Engineer: The target is a DUF2267 domain-containing protein from Methanobacterium, possibly just one domain of it, and the binder is a 126-residue nanobody, numbered sequentially along its chain.

Target: MVKTAFSSIEKSTQKTKEWLHEMQDDLGWEDENMVYIAFRSVIQTLRDRLPLEEAIELGDELPMVMKGIYYEGYSTRHKPDKIKNREEFFQKVQEKTPKRPIKTEEATRAVFHLLENRLGGAGEIKQVRSNLPKDIQNLWKSSTSKK

Starting design: QVQLVESGGGLVQAGGSLRLSCAVSGRTSDIAIMGWFRQAPGKEREFVATILLLYNVELYADSVKGRFTISRDTAKNMVFLQMNSLKIEDTALYYCAVTYSTSGRAMIRPDGMDYWGQGTQVTVSS

Co-folded model of the target and the binder:
């Protein structure tokens, strides 16, 4: 009999890997570390841009392990960040990455596609998108054309 | 059962500081969220600051950001609220609360809390 707590951890770890592999396939990147770093940097930038209630509600939609990644370093003391356009968003993403260049627009689009593909049936993703400036909303493309 | 005992309230002049403490005892191992709520005369109980314990995430109401700091002593099951730059509108009965729920609604809503302390009065005078 698998214990419930350990089973939940194993399921969340497996789901996290599935999400990151989907993102990796979308990006075409060979380096899994870079896929992970891109995911972390973009999702945390999104977290920091959202109003408190929306940031919390998005967190509730994530698998447990990804929720931990999402909440690492979060504080509402100086949030939400004032990000008005995609270039400011990309700058914040780059600030959260190692000192190696990444394709921040490509990474951002991949994370937004991932969220839409995995969570698009939840009203919360629509609410998250509507809270962003239109310039950033336009980055939100579905990857369903790749099915 | 969980027991919550607040302390540290009192009368303070505007611009002053107070530090609230809450001792939590009983069944504490599964508590997911701890924090502070307040109720001013004639108003509904409202969120002030909470900690999601698993991730050590600190959440603050807009009205207290930059002035209040929540903290905890994990070993002693205590939670604290450092209140600086106090304003007259901070006058309220301050409650410590905890819940086993990890839902986002429980992080910032009074109806998401499982257990409450008796409250400690904070009065800010001009």
């Amino acid at each position: 009999m698998v214990k419930t707590a350990f089973s939940s951890i194993e399921k969340s770890t497996q789901k996290t890997k599935e999400w990151l592999h989907e993102m990796q396939d979308d990006l075409g990147w060979e380096d899994e570390n870079m896929v992970y770093i891109a995911f972390r940097s973009v999702i945390q930038t999104l977290r920091d841009r959202l109003p408190l209630e929306e940031a919390i509600e998005l967190g509730d939609e994530l698998p447990m392990v990804m929720k931990g990644i999402y909440y690492e370093g979060y504080s509402t003391r100086h949030k939400p960040d004032k990000i008005k356009n995609r270039e400011e968003f990309f700058q914040k993403v780059q600030e959260k990455t190692p000192k190696r260049p990444i394709k921040t627009e490509e990474a951002t689009r991949a994370v937004f596609h991932l969220l839409e593909n995995r969570l698009g049936g939840a009203g919360e993703i629509k609410q998250v998108r509507s809270n962003l400036p239109k310039d950033i909303q336009n980055l939100w493309k579905s990857s369903t054309s790749k099915k | 059962q969980v027991q919550l005992v607040e302390s540290g309230g009192g009368l303070v002049q505007a611009g002053g500081s107070l530090r609230l403490s809450c001792a939590v005892s009983g069944r504490t191992s599964d508590i997911a969220i701890m924090g502070w709520f307040r109720q001013a005369p004639g108003k509904e109980r409202e969120f002030v600051a909470t900690i999601l314990l698993l991730y050590n995430v600190e959440l603050y109401a807009d009205s207290v950001k930059g002035r209040f700091t929540i903290s905890r002593d994990t070993a002693k099951n205590m939670v604290f609220l450092q209140m600086n730059s106090l304003k007259i509108e901070d006058t309220a009965l301050y409650y410590c609360a905890v819940t086993y729920s990890t839902s986002g609604r429980a992080m910032i809503r009074p109806d998401g809390m499982d257990y409450w302390g008796q409250g400690t009065q904070v009065t800010v005078s001009s």

How does the nanobody sit?

Analyst: The structures and outcomes here all come from computation, with no experiment behind them. In CDR2, binder Leu52, Tyr55 and Val57 gather around target Tyr71. Tyr55 also lies against target Lys67 and Gly68 and hydrogen-bonds to the backbone of Met64, while binder Leu59 touches target Leu52, Ile56 and Tyr74.

In CDR3, the Gly104 backbone hydrogen-bonds to target Asp60, Met107 rests on target Ile56, and Ile108 meets target Leu52. From the framework, Phe47 also reaches target Leu52, while Tyr60 and Lys65 hydrogen-bond to the target loop around Thr76.

Engineer: With that as the baseline, what does M107K do in CDR3?

Analyst: It ranks lower. Methionine offers target Ile56 a flexible, nonpolar surface, whereas lysine brings a charge that may be costly to bury there. The variant has no reliable pose, so that is only an inference.

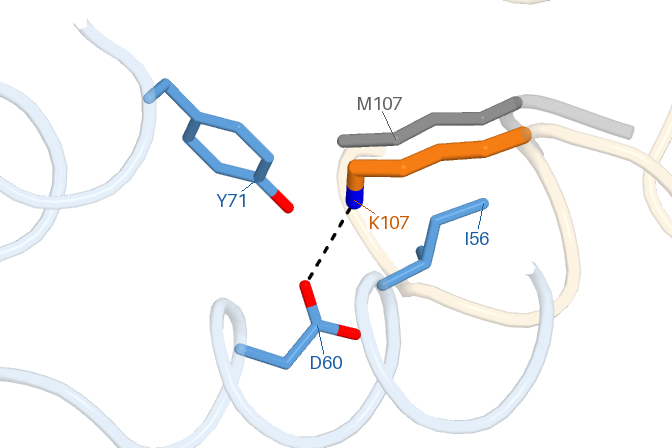
M107K near target Ile56, Asp60 and Tyr71, with the old side chain gray, the new one orange and target residues blue. Only one of the repeated predictions is pictured each time, with dashes for its possible hydrogen bonds; only those that persist from model to model count as bonds in the text.

Engineer: What about Y55T in CDR2 together with S103A in CDR3?

Analyst: The pair is predicted to be very harmful, and the binder's placement becomes uncertain. Threonine is probably too short to cover target Lys67, Gly68 and Tyr71 as the tyrosine ring does. Binder Ser103 only grazes target Asp60, but its share of the loss can't be separated out.

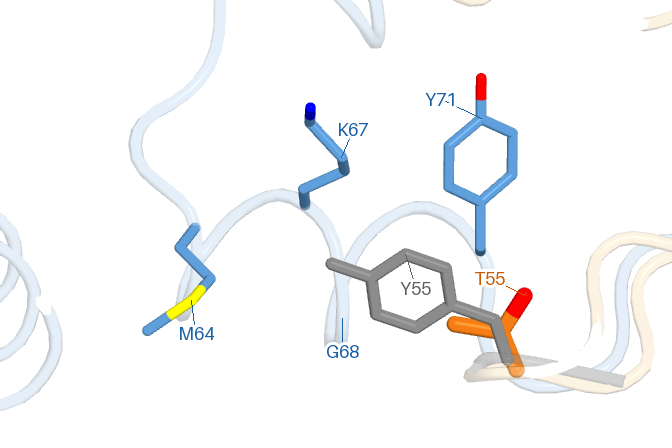
Y55T, laid onto the earlier design's pose, with target Met64, Lys67, Gly68 and Tyr71.

Engineer: Back at binder position 107, how does M107V fare?

Analyst: Predicted affinity is lower. Valine is nonpolar like methionine, so greasiness alone is not enough beside target Ile56. Its branched shape may suit the loop poorly, though there is no dependable pose to confirm that.

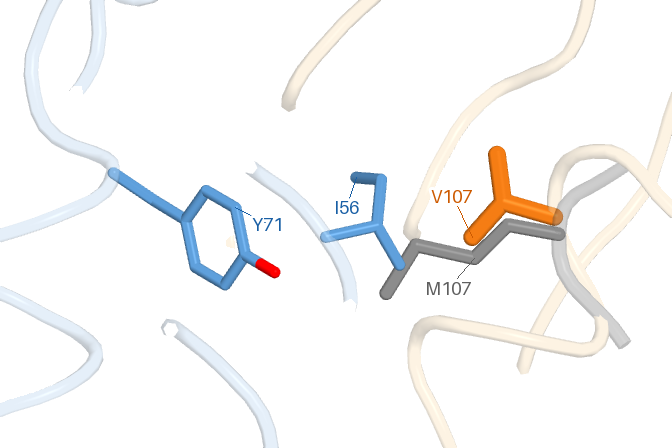
M107V beside target Ile56 and Tyr71.

Engineer: And M107E?

Analyst: That is predicted to destabilize the complex severely, and no clear pose emerges. A carboxylate replaces the side chain resting on target Ile56, on a helix that already carries Glu53, Glu57 and Asp60. Repulsion could explain why it fares worse than lysine.

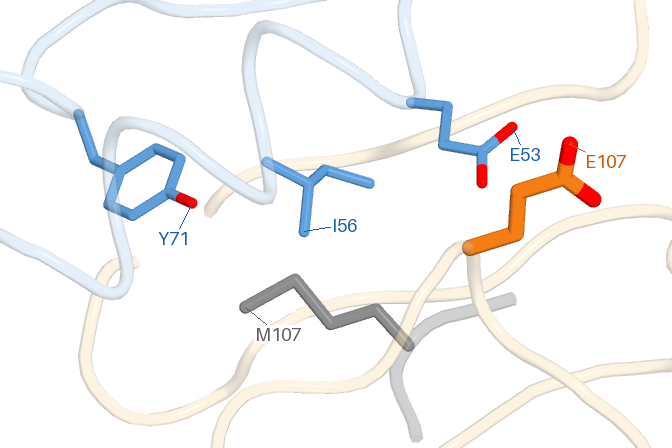
M107E, laid onto the earlier design's pose, near target Glu53, Ile56 and Tyr71.

Engineer: The next round combines Y55R and E58P, both in CDR2. What happens?

Analyst: The variant ranks far lower and has no trustworthy pose. Arginine trades the ring lying over target Gly68 for a flexible cation near target Lys67. Binder Glu58 only brushes target Tyr74, Ser75 and Thr76, but proline could distort the backbone. Either mutation or both may be responsible.

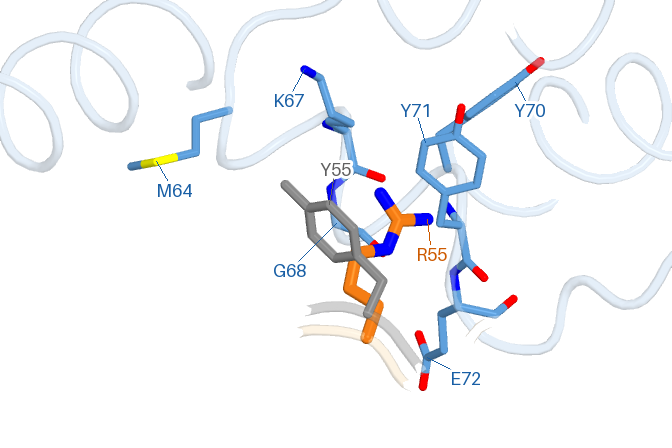
Y55R, laid onto the earlier design's pose, with target residues including Lys67, Gly68 and Tyr71.

Engineer: What does E58Q do by itself?

Analyst: It is predicted to be harmless, with no real gain, so the baseline stays. Glutamine just skims target Thr76, much as glutamate skims that loop. The charge seems to matter little in this design.

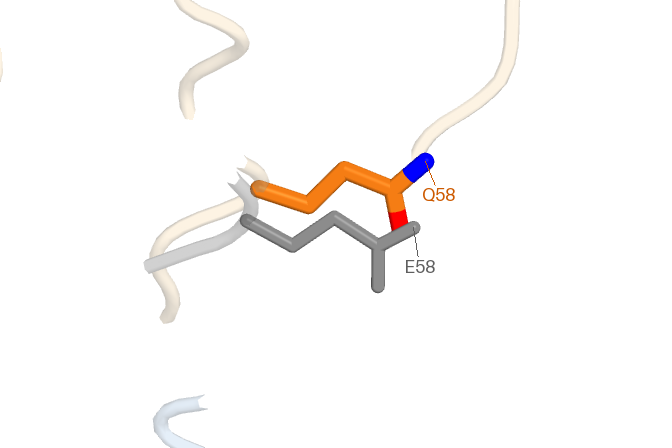
E58Q, with no target residue close enough to be drawn.

Engineer: How about L52A in CDR2 with M107R in CDR3?

Analyst: Together they are far inferior by the score. Alanine removes most of the side chain touching target Tyr71, and arginine puts a charge where methionine meets target Ile56. Both are plausible costs, but the pose is unresolved and neither mutation is tested alone.

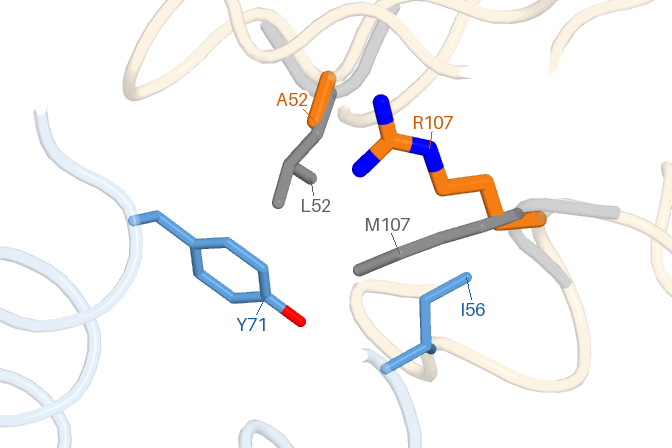
M107R and L52A, laid onto the earlier design's pose, with target Ile56 and Tyr71.

Engineer: What comes of L59F in CDR2?

Analyst: Predicted affinity is essentially unchanged, and leucine stays. Phenylalanine keeps the contacts with target Leu52, Ile56 and Tyr74 and reaches Tyr71 and Thr76 as well. There is apparently room for a larger nonpolar group, but touching more of the target earns nothing here.

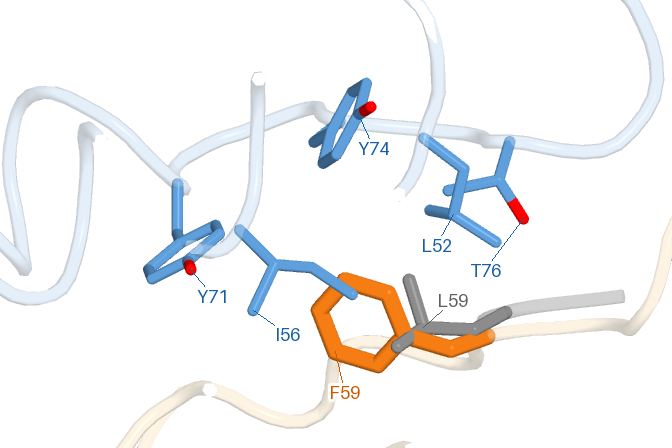
L59F among target Leu52, Ile56, Tyr71, Tyr74 and Thr76.

Engineer: And I108L in CDR3?

Analyst: It is predicted to be helpful and becomes the new baseline. Leucine keeps the contact with target Leu52 and adds Glu53, perhaps because branching farther from the backbone fits the helix better.

Other contacts shift too. Binder Arg109 gains a salt bridge to target Glu57, and binder Leu59 moves from target Tyr74 to Thr76. The backbone hydrogen bond to Thr76 passes from binder Tyr60 to Glu58, and binder Lys65 stops leaning on that threonine. The gain may belong to this whole adjustment.

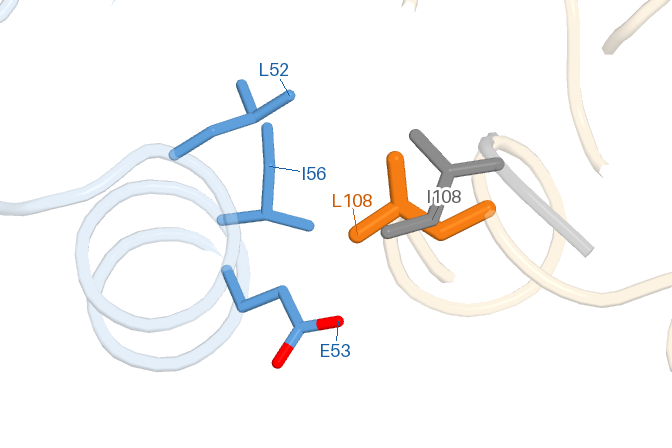
I108L with target Leu52, Glu53 and Ile56.

Engineer: On that baseline, what does R109P do next door?

Analyst: It is predicted to be strongly harmful. Proline cannot make arginine's salt bridge to target Glu57, and it restricts the CDR3 backbone beside Leu108. With no settled pose, lost charge and altered loop shape can't be told apart.

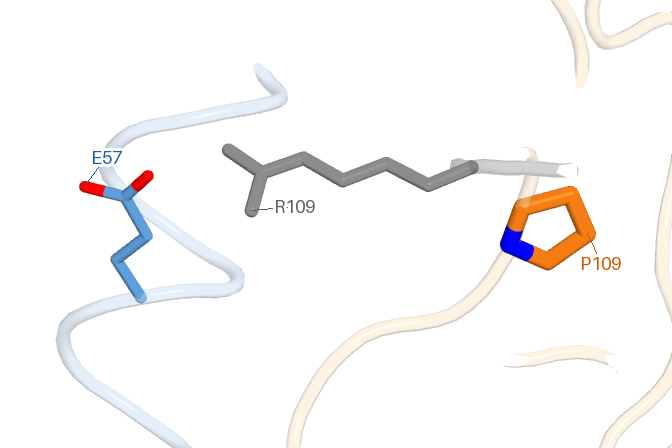
R109P, laid onto the earlier design's pose, with target Glu57.

Engineer: What about L52Y in the binder's CDR2?

Analyst: Predicted affinity is higher, and the mutation is carried forward with I108L. In the baseline it is made from, binder Leu52 hardly reaches target Tyr71, whereas tyrosine sits against it. The larger aromatic side chain probably closes a gap.

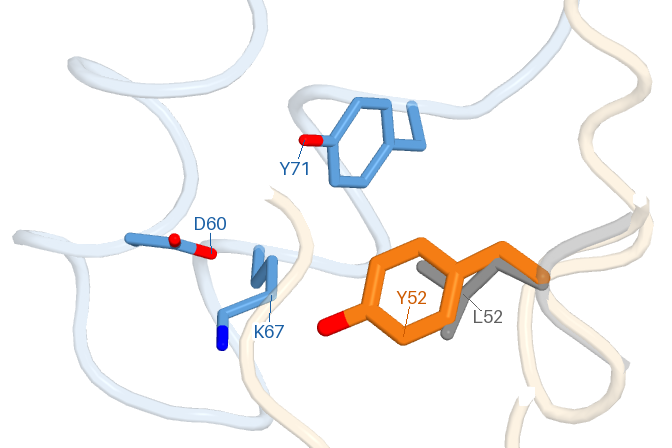
L52Y near target Asp60, Lys67 and Tyr71.

Engineer: How does L59D fare?

Analyst: It ranks far lower, with no convincing pose. Binder Leu59 now lies against target Leu52, Ile56 and Thr76, a largely nonpolar patch. Aspartate would have to shed water there with little compensation, which fits phenylalanine being tolerated where this short acid is not.

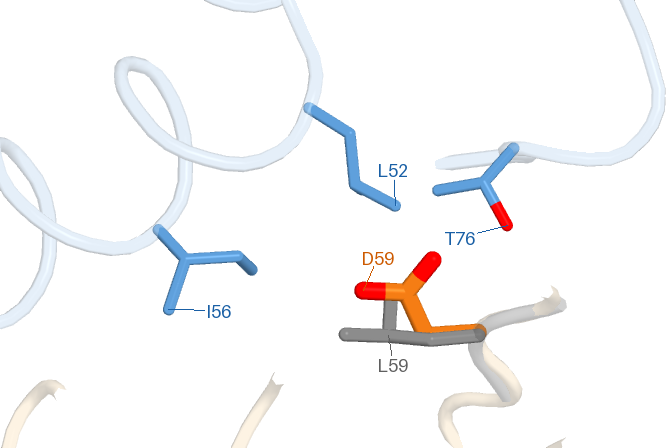
L59D, laid onto the earlier design's pose, with target Leu52, Ile56 and Thr76.

Engineer: And Y55A alone?

Analyst: It is predicted to destabilize the complex greatly. Alanine still touches target Tyr71 but loses Lys67 and Gly68, and a regained hydrogen bond from the binder Tyr60 backbone to target Thr76 doesn't make up for it. Glycine leaves an open patch on a helix, and a flat ring seems well suited to covering it.

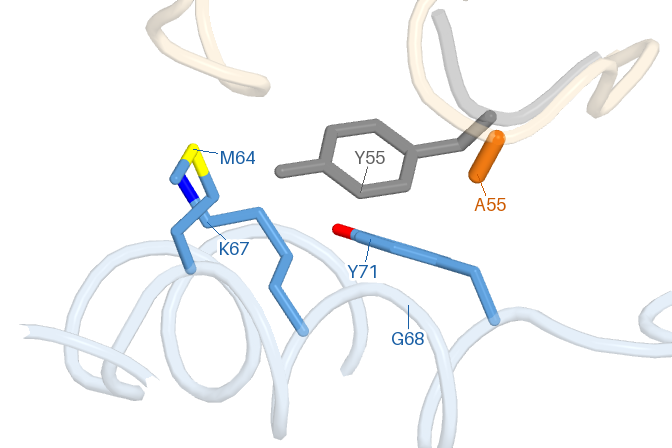
Y55A with target Met64, Lys67, Gly68 and Tyr71.

Engineer: What happens when Y55F is paired with M107A?

Analyst: The pair is far superior by the score, and both mutations join the baseline. Phenylalanine covers target Lys67, Gly68 and Tyr71 just as tyrosine does, and the starting hydrogen bond to target Met64 is already absent. Binder Met107 has no steady target contact by now, and neither does alanine.

Meanwhile binder Leu59 loses target Leu52, and binder Lys65 loses its hydrogen bond to the Thr76 backbone, so the contacts don't explain the gain. Dropping an unused hydroxyl or trimming an idle side chain might help, but neither mutation can take the credit alone.

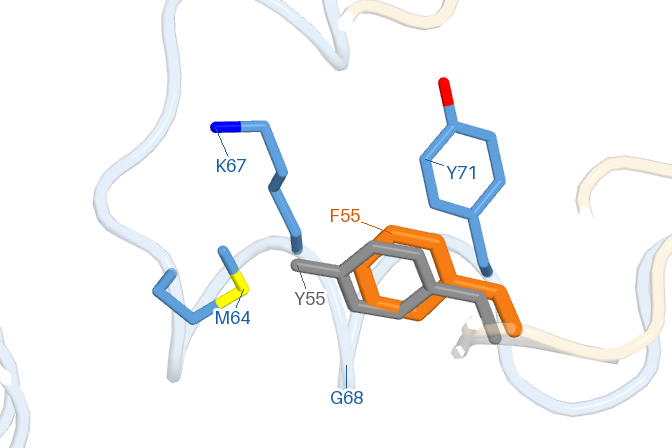
Y55F with target Met64, Lys67, Gly68 and Tyr71.

Engineer: What does G104A do in CDR3?

Analyst: Predicted affinity is much lower. Alanine keeps the backbone hydrogen bond to target Asp60 and even adds contact with Ile56, so no lost interaction accounts for it. The loop may need a backbone shape that glycine adopts easily, or the methyl group may crowd the site.

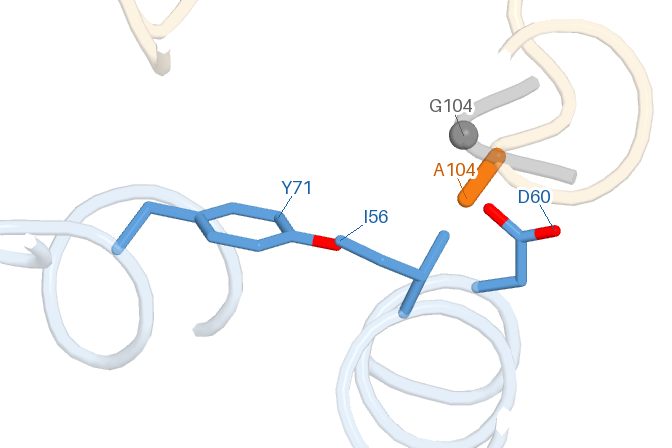
G104A near target Ile56, Asp60 and Tyr71.

Engineer: And its neighbor, with R105F?

Analyst: That is predicted to be harmful. Arginine lies along target Asp60 and forms salt bridges with it and Glu124. Phenylalanine keeps the backbone hydrogen bond to Asp60 but gives up those bridges and rests on target Glu53 and Glu57. A neutral ring is probably a poorer partner for this acidic surface.

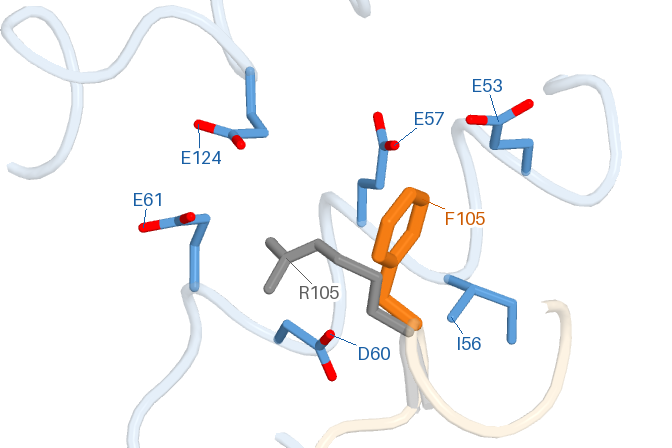
R105F with target residues including Glu53, Glu57, Asp60 and Glu124.

Engineer: Which design comes out best overall?

Analyst: The one carrying L52Y, Y55F, M107A and I108L. It ranks far higher than the start, and its predicted interface is confident, though real binding is unknown.

Final design: QVQLVESGGGLVQAGGSLRLSCAVSGRTSDIAIMGWFRQAPGKEREFVATIYLLFNVELYADSVKGRFTISRDTAKNMVFLQMNSLKIEDTALYYCAVTYSTSGRAALRPDGMDYWGQGTQVTVSS

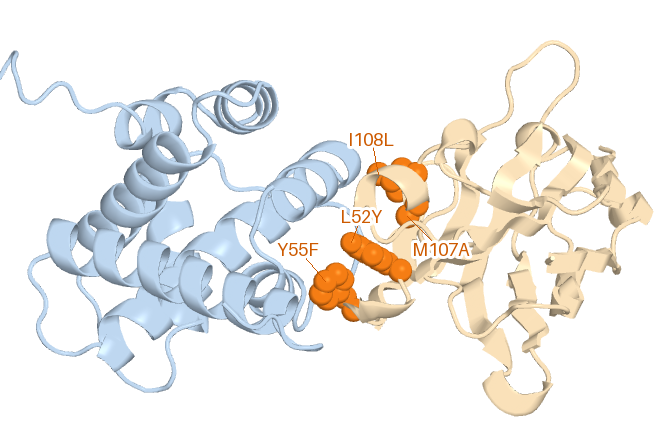
The whole final complex, with the target pale blue, the binder pale orange and the side chains that differ from the start as orange spheres.

Engineer: So what does this target want from a binder?

Analyst: The predictions favor aromatic rings at binder positions 52 and 55, both against target Tyr71, with the ring at 55 also covering Lys67 and Gly68. They favor nonpolar side chains along the helix bearing target Leu52 and Ile56: leucine at binder 108 and leucine or phenylalanine at 59, supported by framework Phe47.

Target Asp60 is the polar anchor, taking hydrogen bonds from binder Ser103 and the backbones of Gly104 and Arg105. Glycine is preferred at 104, as is the arginine at 105 that pairs with target Asp60 and Glu124. At the edge, binder Glu58, Tyr60 and Lys65 meet the loop bearing target Thr76 and Arg77.

The predictions argue against shrinking binder position 55, enlarging 104, putting an acid at 59 or losing the charge at 105. They also disfavor proline at 109, although the arginine's salt bridge is absent from the final interface. At 107, charged residues and valine fare poorly in the starting design, while alanine is accommodated alongside Phe55.